The target is a putative tRNA (adenine(37)-N6)-methyltransferase from the Terrabacteria group.

Target sequence: MSNIKLYPIGRIEVEEGNFQLVLSSKYKDSLKGLEGFSHIQGIWWFDGCDNEIDNNQLITQKPYTEGPERLGTFATRSPARPNPIAITTWEIASIDYAKGIVKVYYIDALNGTPLLDIKPYTPSLDKVGNPTVPDWCKHWPKDLEGNRDFDWEKEFNFERND

Starting minibinder sequence: SLREEVIKEIKKLMKKVKRVIKKAEKSSSSPSREERKERFLEKLRDLLKALEEKLEELEKGVSPEEVEIFDRFVIAAFKDQLSEIMMNF

Folding the sequences together gives this model.
Amino acid sequence: MSNIKLYPIGRIEVEEGNFQLVLSSKYKDSLKGLEGFSHIQGIWWFDGCDNEIDNNQLITQKPYTEGPERLGTFATRSPARPNPIAITTWEIASIDYAKGIVKVYYIDALNGTPLLDIKPYTPSLDKVGNPTVPDWCKHWPKDLEGNRDFDWEKEFNFERND
Amino acid sequence: SLREEVIKEIKKLMKKVKRVIKKAEKSSSSPSREERKERFLEKLRDLLKALEEKLEELEKGVSPEEVEIFDRFVIAAFKDQLSEIMMNF
Repeated sequence: MSNIKLYPIGRIEVEEGNFQLVLSSKYKDSLKGLEGFSHIQGIWWFDGCDNEIDNNQLITQKPYTEGPERLGTFATRSPARPNPIAITTWEIASIDYAKGIVKVYYIDALNGTPLLDIKPYTPSLDKVGNPTVPDWCKHWPKDLEGNRDFDWEKEFNFERND
Repeated sequence: SLREEVIKEIKKLMKKVKRVIKKAEKSSSSPSREERKERFLEKLRDLLKALEEKLEELEKGVSPEEVEIFDRFVIAAFKDQLSEIMMNF
């Protein structure tokens, strides 16, 4: 198996309600052409989840209240996984091309978290018109905007530890 | 008033975040999960702090234009942040 190398392209900054992706000066020119895209897919590293125990988490015991008793890690978005990579779709608030900064409206990451990559959201690649999901999550929202009023607190089993 | 309604919405969201924090703190303390649980709690506590700061701004008084921005955009962003934190639990 060949060696795989990942190079952070920058960091995530989360301070006082400000959310931004700060690219290293080496990579800032790669933002060229993002004007006009409303959304990006950010690929980032769950910092602090890169350890032997988390990286060997292959099965989770009933992580969803309506879900199966045992669920494989790849059927979840848990940070405990072989490669703690996160993917988040963000709406772009603004881009400062000279400084290499992409501002967004919210980020689920700690300040200083490594940013690995950015890809534009495009309907042709990222939208599936008629997806299906298992019965236990058919009641989940059908798009990102639906999440705002959905009670996710009730969907996760906090009382069960892995 | 709009300002009072926005304040009410922020307080409602703060109460929800506090409830999630309490649930997470009650969950197990297995060694392997303790670090993940603390990162999850840190995100929630940061969100709660941001909500508290915005509540303080609103209660001290902000321009009508700022109240409109809070109503239309800021509350939605806080809700999106909470949803994303939960979905990556």

All structures and effects described here are computed predictions that have not been verified by measurement.

Introducing Arg39 to Gln, Phe73 to His and Met87 to Phe into the binder raises its predicted affinity. Met87 touches only target Trp152, whereas Phe87 also reaches Arg77, Trp140 and Phe156, a largely aromatic pocket that plausibly suits a ring. His73 gains target Tyr105, and Gln39 keeps Leu110 but gives up Gly48. This design becomes the current lead.

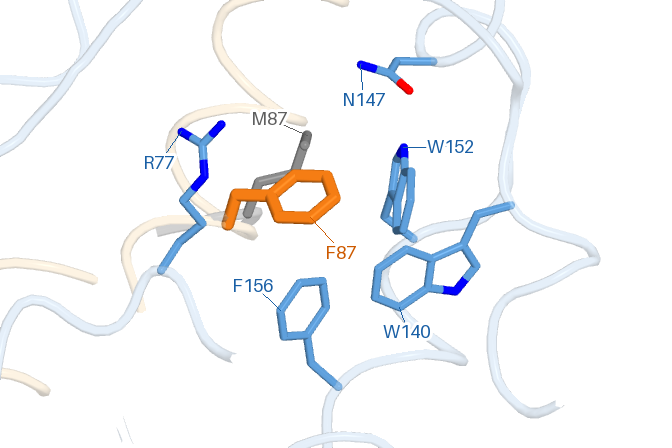
Binder Met87 to Phe, with the old side chain gray, the new one orange, and target Arg77, Trp140, Trp152 and Phe156 blue. The close-ups each come from a single predicted structure, whose polar contacts are dashed; some don't hold up in repeat predictions, and the text doesn't count them.

For Ala24 to Gly, Phe40 to Met and Lys43 to Gln, predicted binding is steady. Met40 preserves contact with target Phe158, which Gly24 only grazes. Gln43 trades packing against target Asp108, Ala109 and Leu110 for a hydrogen bond to the Asp108 backbone, perhaps an even exchange. The lead is unchanged.

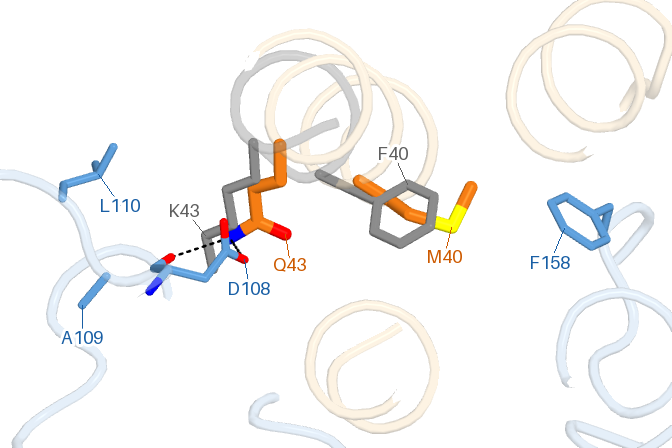
Binder Lys43 to Gln and Phe40 to Met, with target Asp108, Ala109, Leu110 and Phe158.

Compared with the current lead, the binder carrying Ala77 to Trp, Asp80 to Leu and Phe87 to Leu shows a loss of predicted affinity. Along helix 3, Trp77 adds a hydrogen bond to target Glu91, but Leu80 forfeits the salt bridge to Arg148 and Leu87 no longer reaches Arg77. Poorer filling of the aromatic pocket may contribute. None is kept.

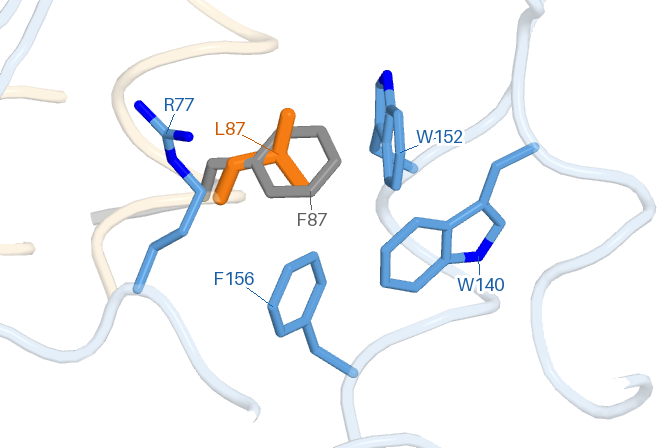
Binder Phe87 to Leu, with target Arg77, Trp140, Trp152 and Phe156.

The computed change in binding for Ala76 to Trp and Ile85 to Asn is a large decrease. In the lead, Ala76 lies by target Arg148 and Ile85 against Asp108. The variant cannot be placed reliably, so its contacts are unknown; crowding at binder position 76 or lost nonpolar packing at 85 could be responsible. Both are dropped.

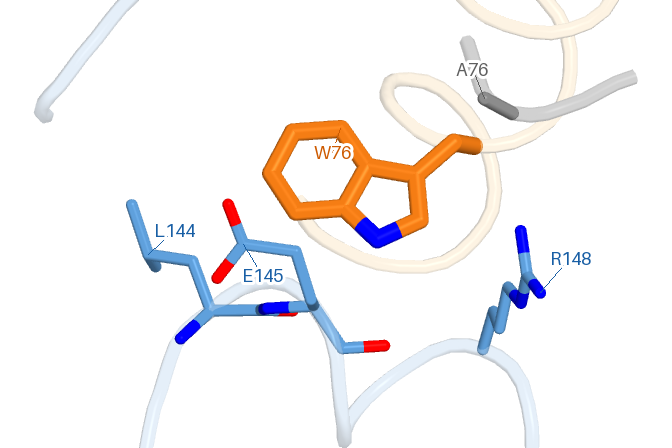
Binder Ala76 to Trp, with target Leu144, Glu145 and Arg148.

The variant with Ile85 to His and Phe89 to His shows much poorer predicted binding and is discarded. The original side chains, near the binder's C-terminus, rest against target Asp108 and Phe158, respectively. No dependable arrangement emerges for the variant, but this step and the previous one suggest that position 85 tolerates polar residues poorly.

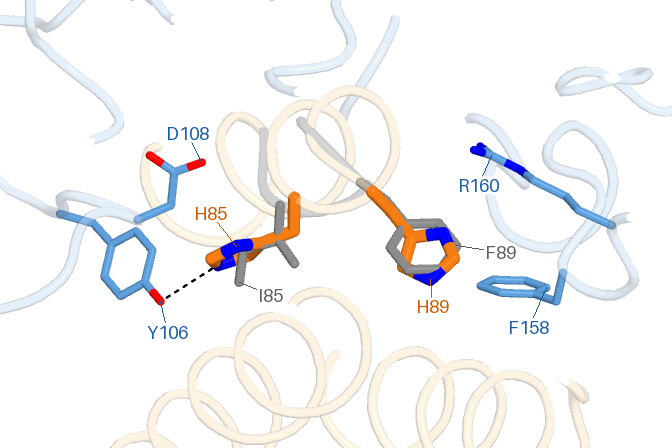
Binder Phe89 to His and Ile85 to His, with target Tyr106, Asp108, Phe158 and Arg160.

Introducing Arg33 to Tyr, Glu42 to Lys and Glu84 to Asp leaves predicted affinity about the same. Tyr33 loses a salt bridge to target Asp162 but also removes a positive charge beside Arg160, effects that may cancel. Lys42 leaves target Leu110, and the shorter Asp84 retains Asp108 while losing Thr88 and Tyr106. The lead stands.

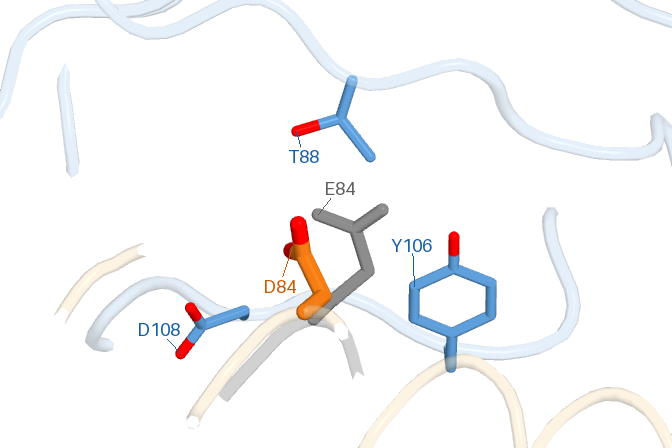
Binder Glu84 to Asp, with target Thr88, Tyr106 and Asp108.

For Lys23 to His, Arg36 to Asn and Phe87 to Met, predicted binding is lower. In the lead, Lys23 pairs with target Glu153, Arg36 touches Cys49 and Ala80 and hydrogen-bonds to Ser78, and Phe87 occupies the aromatic pocket. The variant's placement is too uncertain to show which contacts survive, and it is set aside.

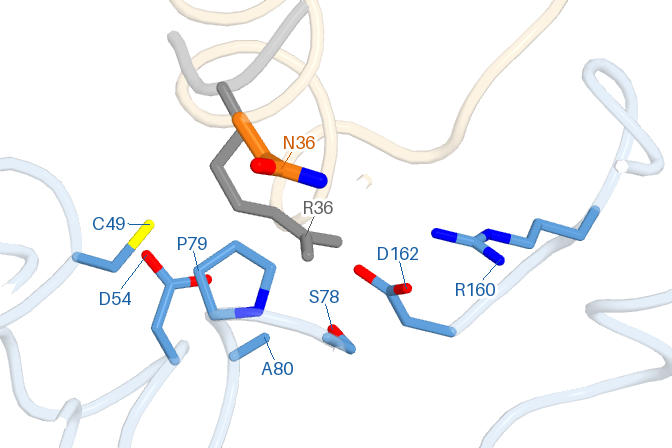
Binder Arg36 to Asn, with target Cys49, Asp54, Ser78 and Ala80.

Relative to the current lead, the binder carrying His73 to Ile and Asp80 to Gln shows a gain in predicted affinity. Ile73 keeps target Tyr105, and Gln80 keeps Tyr106 without the Arg148 salt bridge, which thus appears dispensable. Binder Gln81 gains a hydrogen bond to the target's Ile107 backbone and Ser83 meets Trp152, suggesting that helix 3 seats better. Both replacements are carried forward.

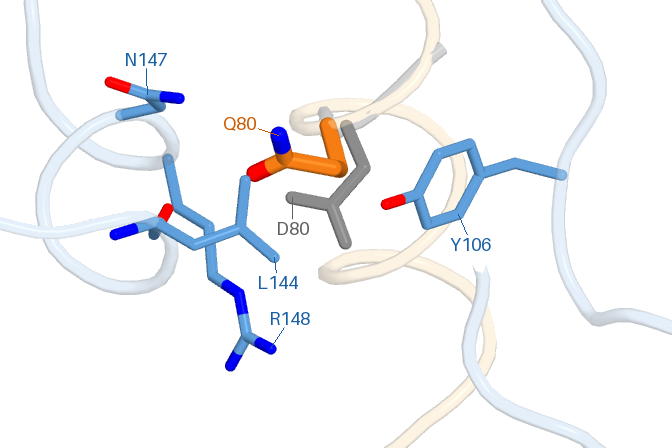
Binder Asp80 to Gln, with target Tyr106, Leu144, Asn147 and Arg148.

The modelled effect of Glu35 to Asn and Gln81 to Met is an increase in binding. Met81 exchanges the hydrogen bond to target Ile107 for packing against it, while retaining Phe19 and Tyr106, neighbors that probably prefer a nonpolar chain. Asn35 hydrogen-bonds to the backbone of target Gly48, which Glu35 scarcely reaches. Both join the lead.

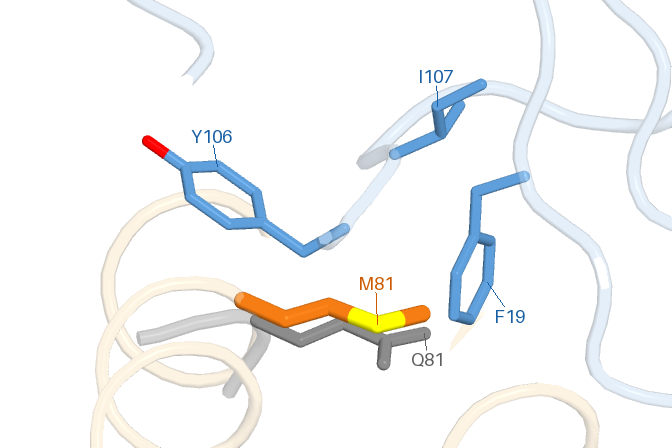
Binder Gln81 to Met, with target Phe19, Tyr106 and Ile107.

The variant with Lys23 to Ser, Ala76 to Tyr and Asn88 to Val shows far poorer predicted binding. Where Ala76 merely brushes target Arg148, Tyr76 hydrogen-bonds to His39 and Glu91, and the binder shifts. Ser23 loses the salt bridge to target Glu153, and Val88 loses Phe46 and the hydrogen bond to Asp108. The new contacts apparently cannot offset these losses, and the lead is retained.

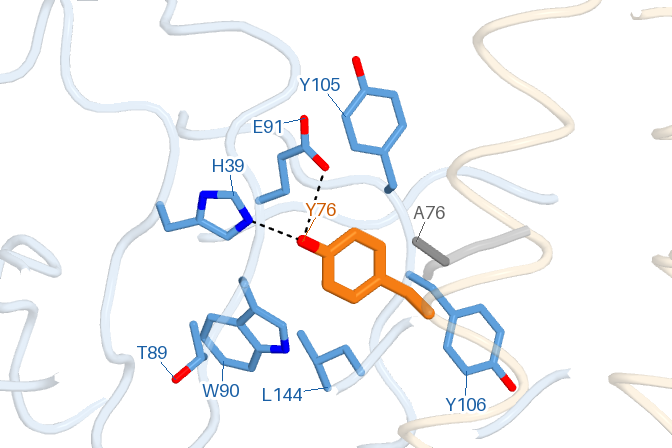
Binder Ala76 to Tyr, with the old binder overlaid on the new pose, beside target His39, Glu91, Tyr105 and Leu144.

Introducing Arg36 to Leu, Glu53 to Leu and Glu84 to Asp roughly preserves predicted affinity. Leu36 gives up salt bridges to target Asp54 and Asp162 but lies against Pro79 and Ala80, so nonpolar packing may compensate. Leu53 loses a hydrogen bond to the target's Gly17 backbone, and Asp84 still holds a negative charge near Asp108. None is adopted.

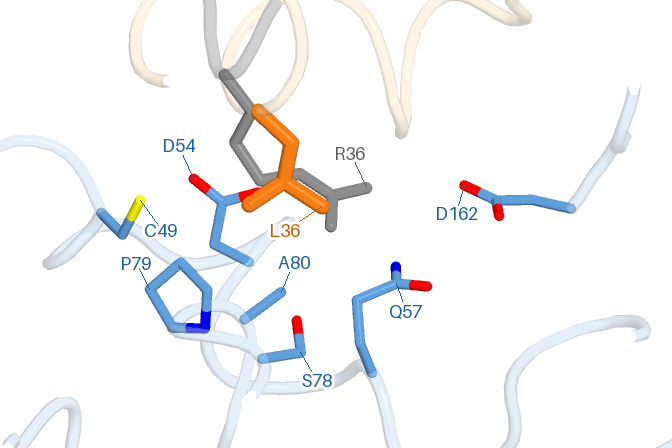
Binder Arg36 to Leu, with target Asp54, Pro79, Ala80 and Asp162.

For Ser29 to Val, Lys49 to Arg and Glu84 to Asn, predicted binding is higher. Glu84 puts a carboxylate close to that of target Asp108, whereas neutral Asn84 hydrogen-bonds to Asp108 and Tyr106. Relief of repulsion is a plausible reason, since steps with the similarly sized Asp bring no gain. Val29 only skims the target's C-terminal loop, and position 49 still has no stable contact. All three are kept.

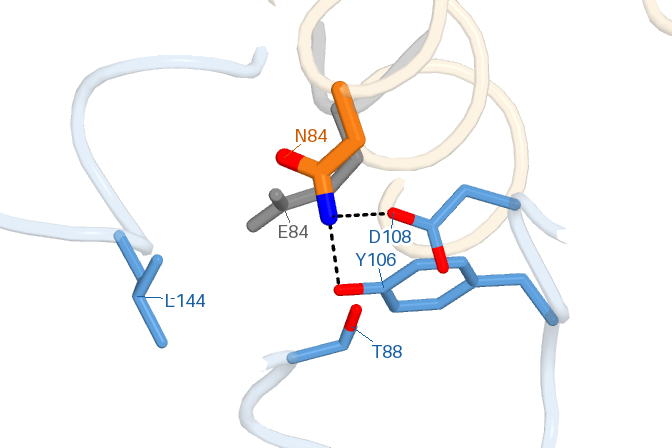
Binder Glu84 to Asn, with target Thr88, Tyr106 and Asp108.

Against the current lead, the binder carrying Ser27 to Thr, Arg33 to Trp and Phe89 to Met shows essentially no change in predicted affinity. Thr27 and Met89 both preserve contact with target Phe158, adding Glu159 and Phe156, respectively. Trp33 stays against target Arg160, reaches Thr60 and hydrogen-bonds to Asp162. These additions yield no evident benefit, and the lead stays.

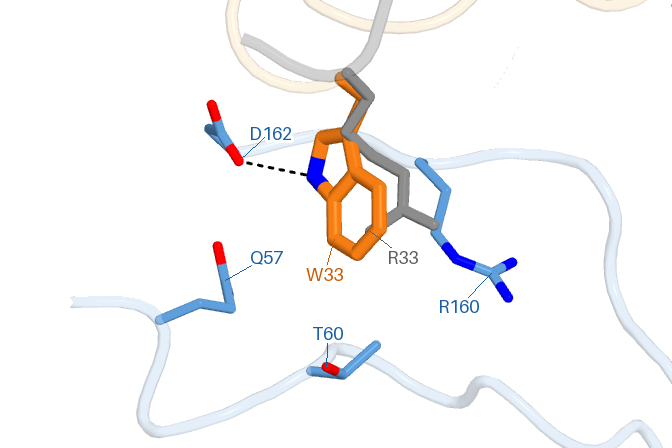
Binder Arg33 to Trp, with target Thr60, Arg160 and Asp162.

The expected result of Ser30 to Tyr and Arg33 to Glu is a decrease in binding. Glu33 turns a like-charge pairing with target Arg160 into a salt bridge but loses Asp162. Tyr30 reaches target Gln61 but lacks the backbone hydrogen bond that Ser30 makes with Arg160. Disturbed pairing along this target loop may outweigh the new bridge. Neither is kept.

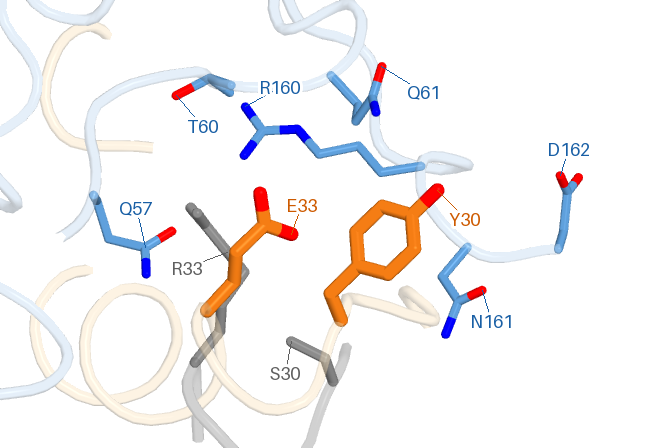
Binder Ser30 to Tyr and Arg33 to Glu, with target Gln61, Arg160, Asn161 and Asp162.

The variant with Ala50 to Leu, Gln80 to Asp and Phe87 to Met shows poorer predicted binding and is dropped. Leu50 keeps target Phe19, and Asp80 swaps a hydrogen bond to Asn147 for the Arg148 salt bridge. Met87 retains target Trp152 but loses Tyr64, Arg77, Trp140 and Phe156, again suggesting an underfilled pocket.

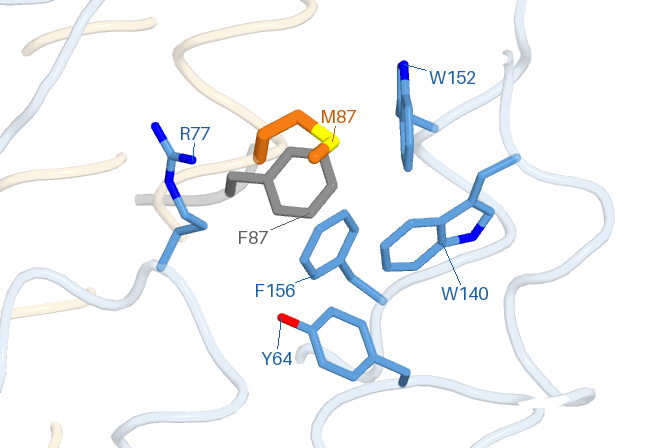
Binder Phe87 to Met, with target Tyr64, Arg77, Trp140, Trp152 and Phe156.

Introducing Ser27 to Ala, Ser32 to Arg and Asn88 to Gln raises predicted affinity. Gln88 keeps target Phe46 and, probably through its extra length, hydrogen-bonds to both the backbone and side chain of Asp108. Arg32 firms up a marginal contact with target Ile53 and hydrogen-bonds to the Asp162 backbone, while Ala27 remains against Phe158. All three are carried forward.

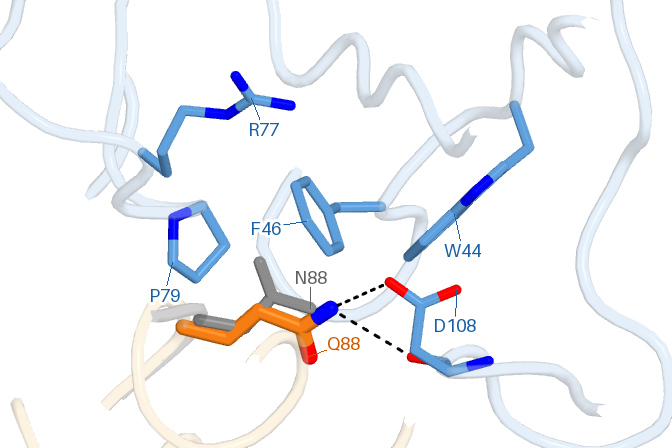
Binder Asn88 to Gln, with target Trp44, Phe46 and Asp108.

For Glu42 to Thr, Met81 to Leu and Phe87 to Ala, predicted binding is far lower. Thr42 keeps target Leu110, and Leu81 preserves the methionine's contacts and adds Asp108. Ala87, however, touches only target Phe156, making the vacated aromatic pocket the likeliest cause. The lead is unchanged.

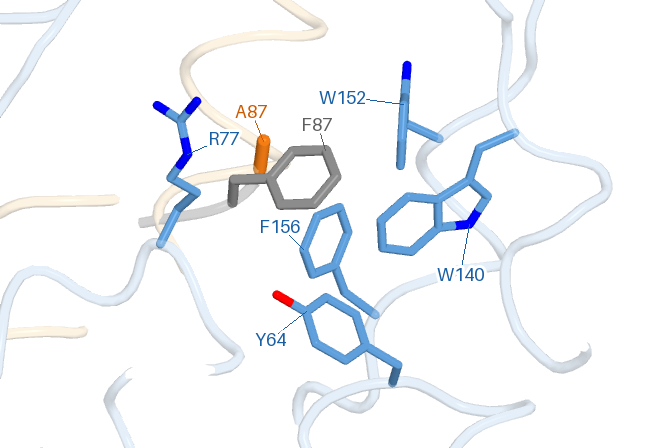
Binder Phe87 to Ala, with target Tyr64, Arg77, Trp140, Trp152 and Phe156.

The best design overall is the lead formed by adding Ala27, Arg32 and Gln88, and it is predicted to bind far better than the start. It also inherits Val29, Asn35, Gln39, Arg49, Ile73, Gln80, Met81, Asn84 and Phe87.

Final sequence: SLREEVIKEIKKLMKKVKRVIKKAEKASVSPRRENRKEQFLEKLRDLLRALEEKLEELEKGVSPEEVEIFDRIVIAAFKQMLSNIMFQF

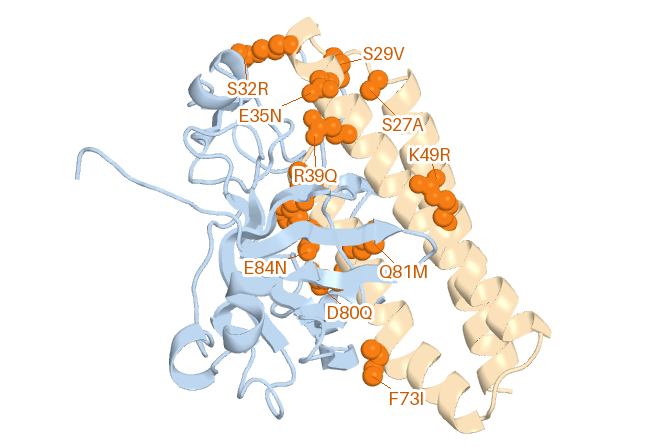
The final complex, with the target pale blue, the binder pale orange and side chains that differ from the start as orange spheres.

Because no replacement is tested alone, preferences at single positions are inferences. The predictions most consistently favor Phe at binder position 87, filling the target pocket of Tyr64, Arg77, Trp140, Trp152 and Phe156. Elsewhere on helix 3 they favor nonpolar Ile73 against target Tyr105, Met81 against Phe19, Tyr106 and Ile107, and retention of Ile85. Neutral amides suit the polar sites: Gln80 for target Asn147, and Asn84 and Gln88 for Asp108.

Outside helix 3, the favored design offers hydrogen bonds from Asn35 and Gln39 to the target's Gly48 backbone, and from Ser30 and Arg32 to its C-terminal loop. Binder Val20, Ala24, Ala27, Phe40 and Phe89 give target Phe158 a nonpolar surround, while binder positions 33 and 36 tolerate some variety.

The predictions argue against smaller, nonaromatic residues at binder position 87, polar ones at 85, bulky rings at 76, acids at 80 or 84, and replacements that sacrifice the hydrogen bonds at 30 or 88.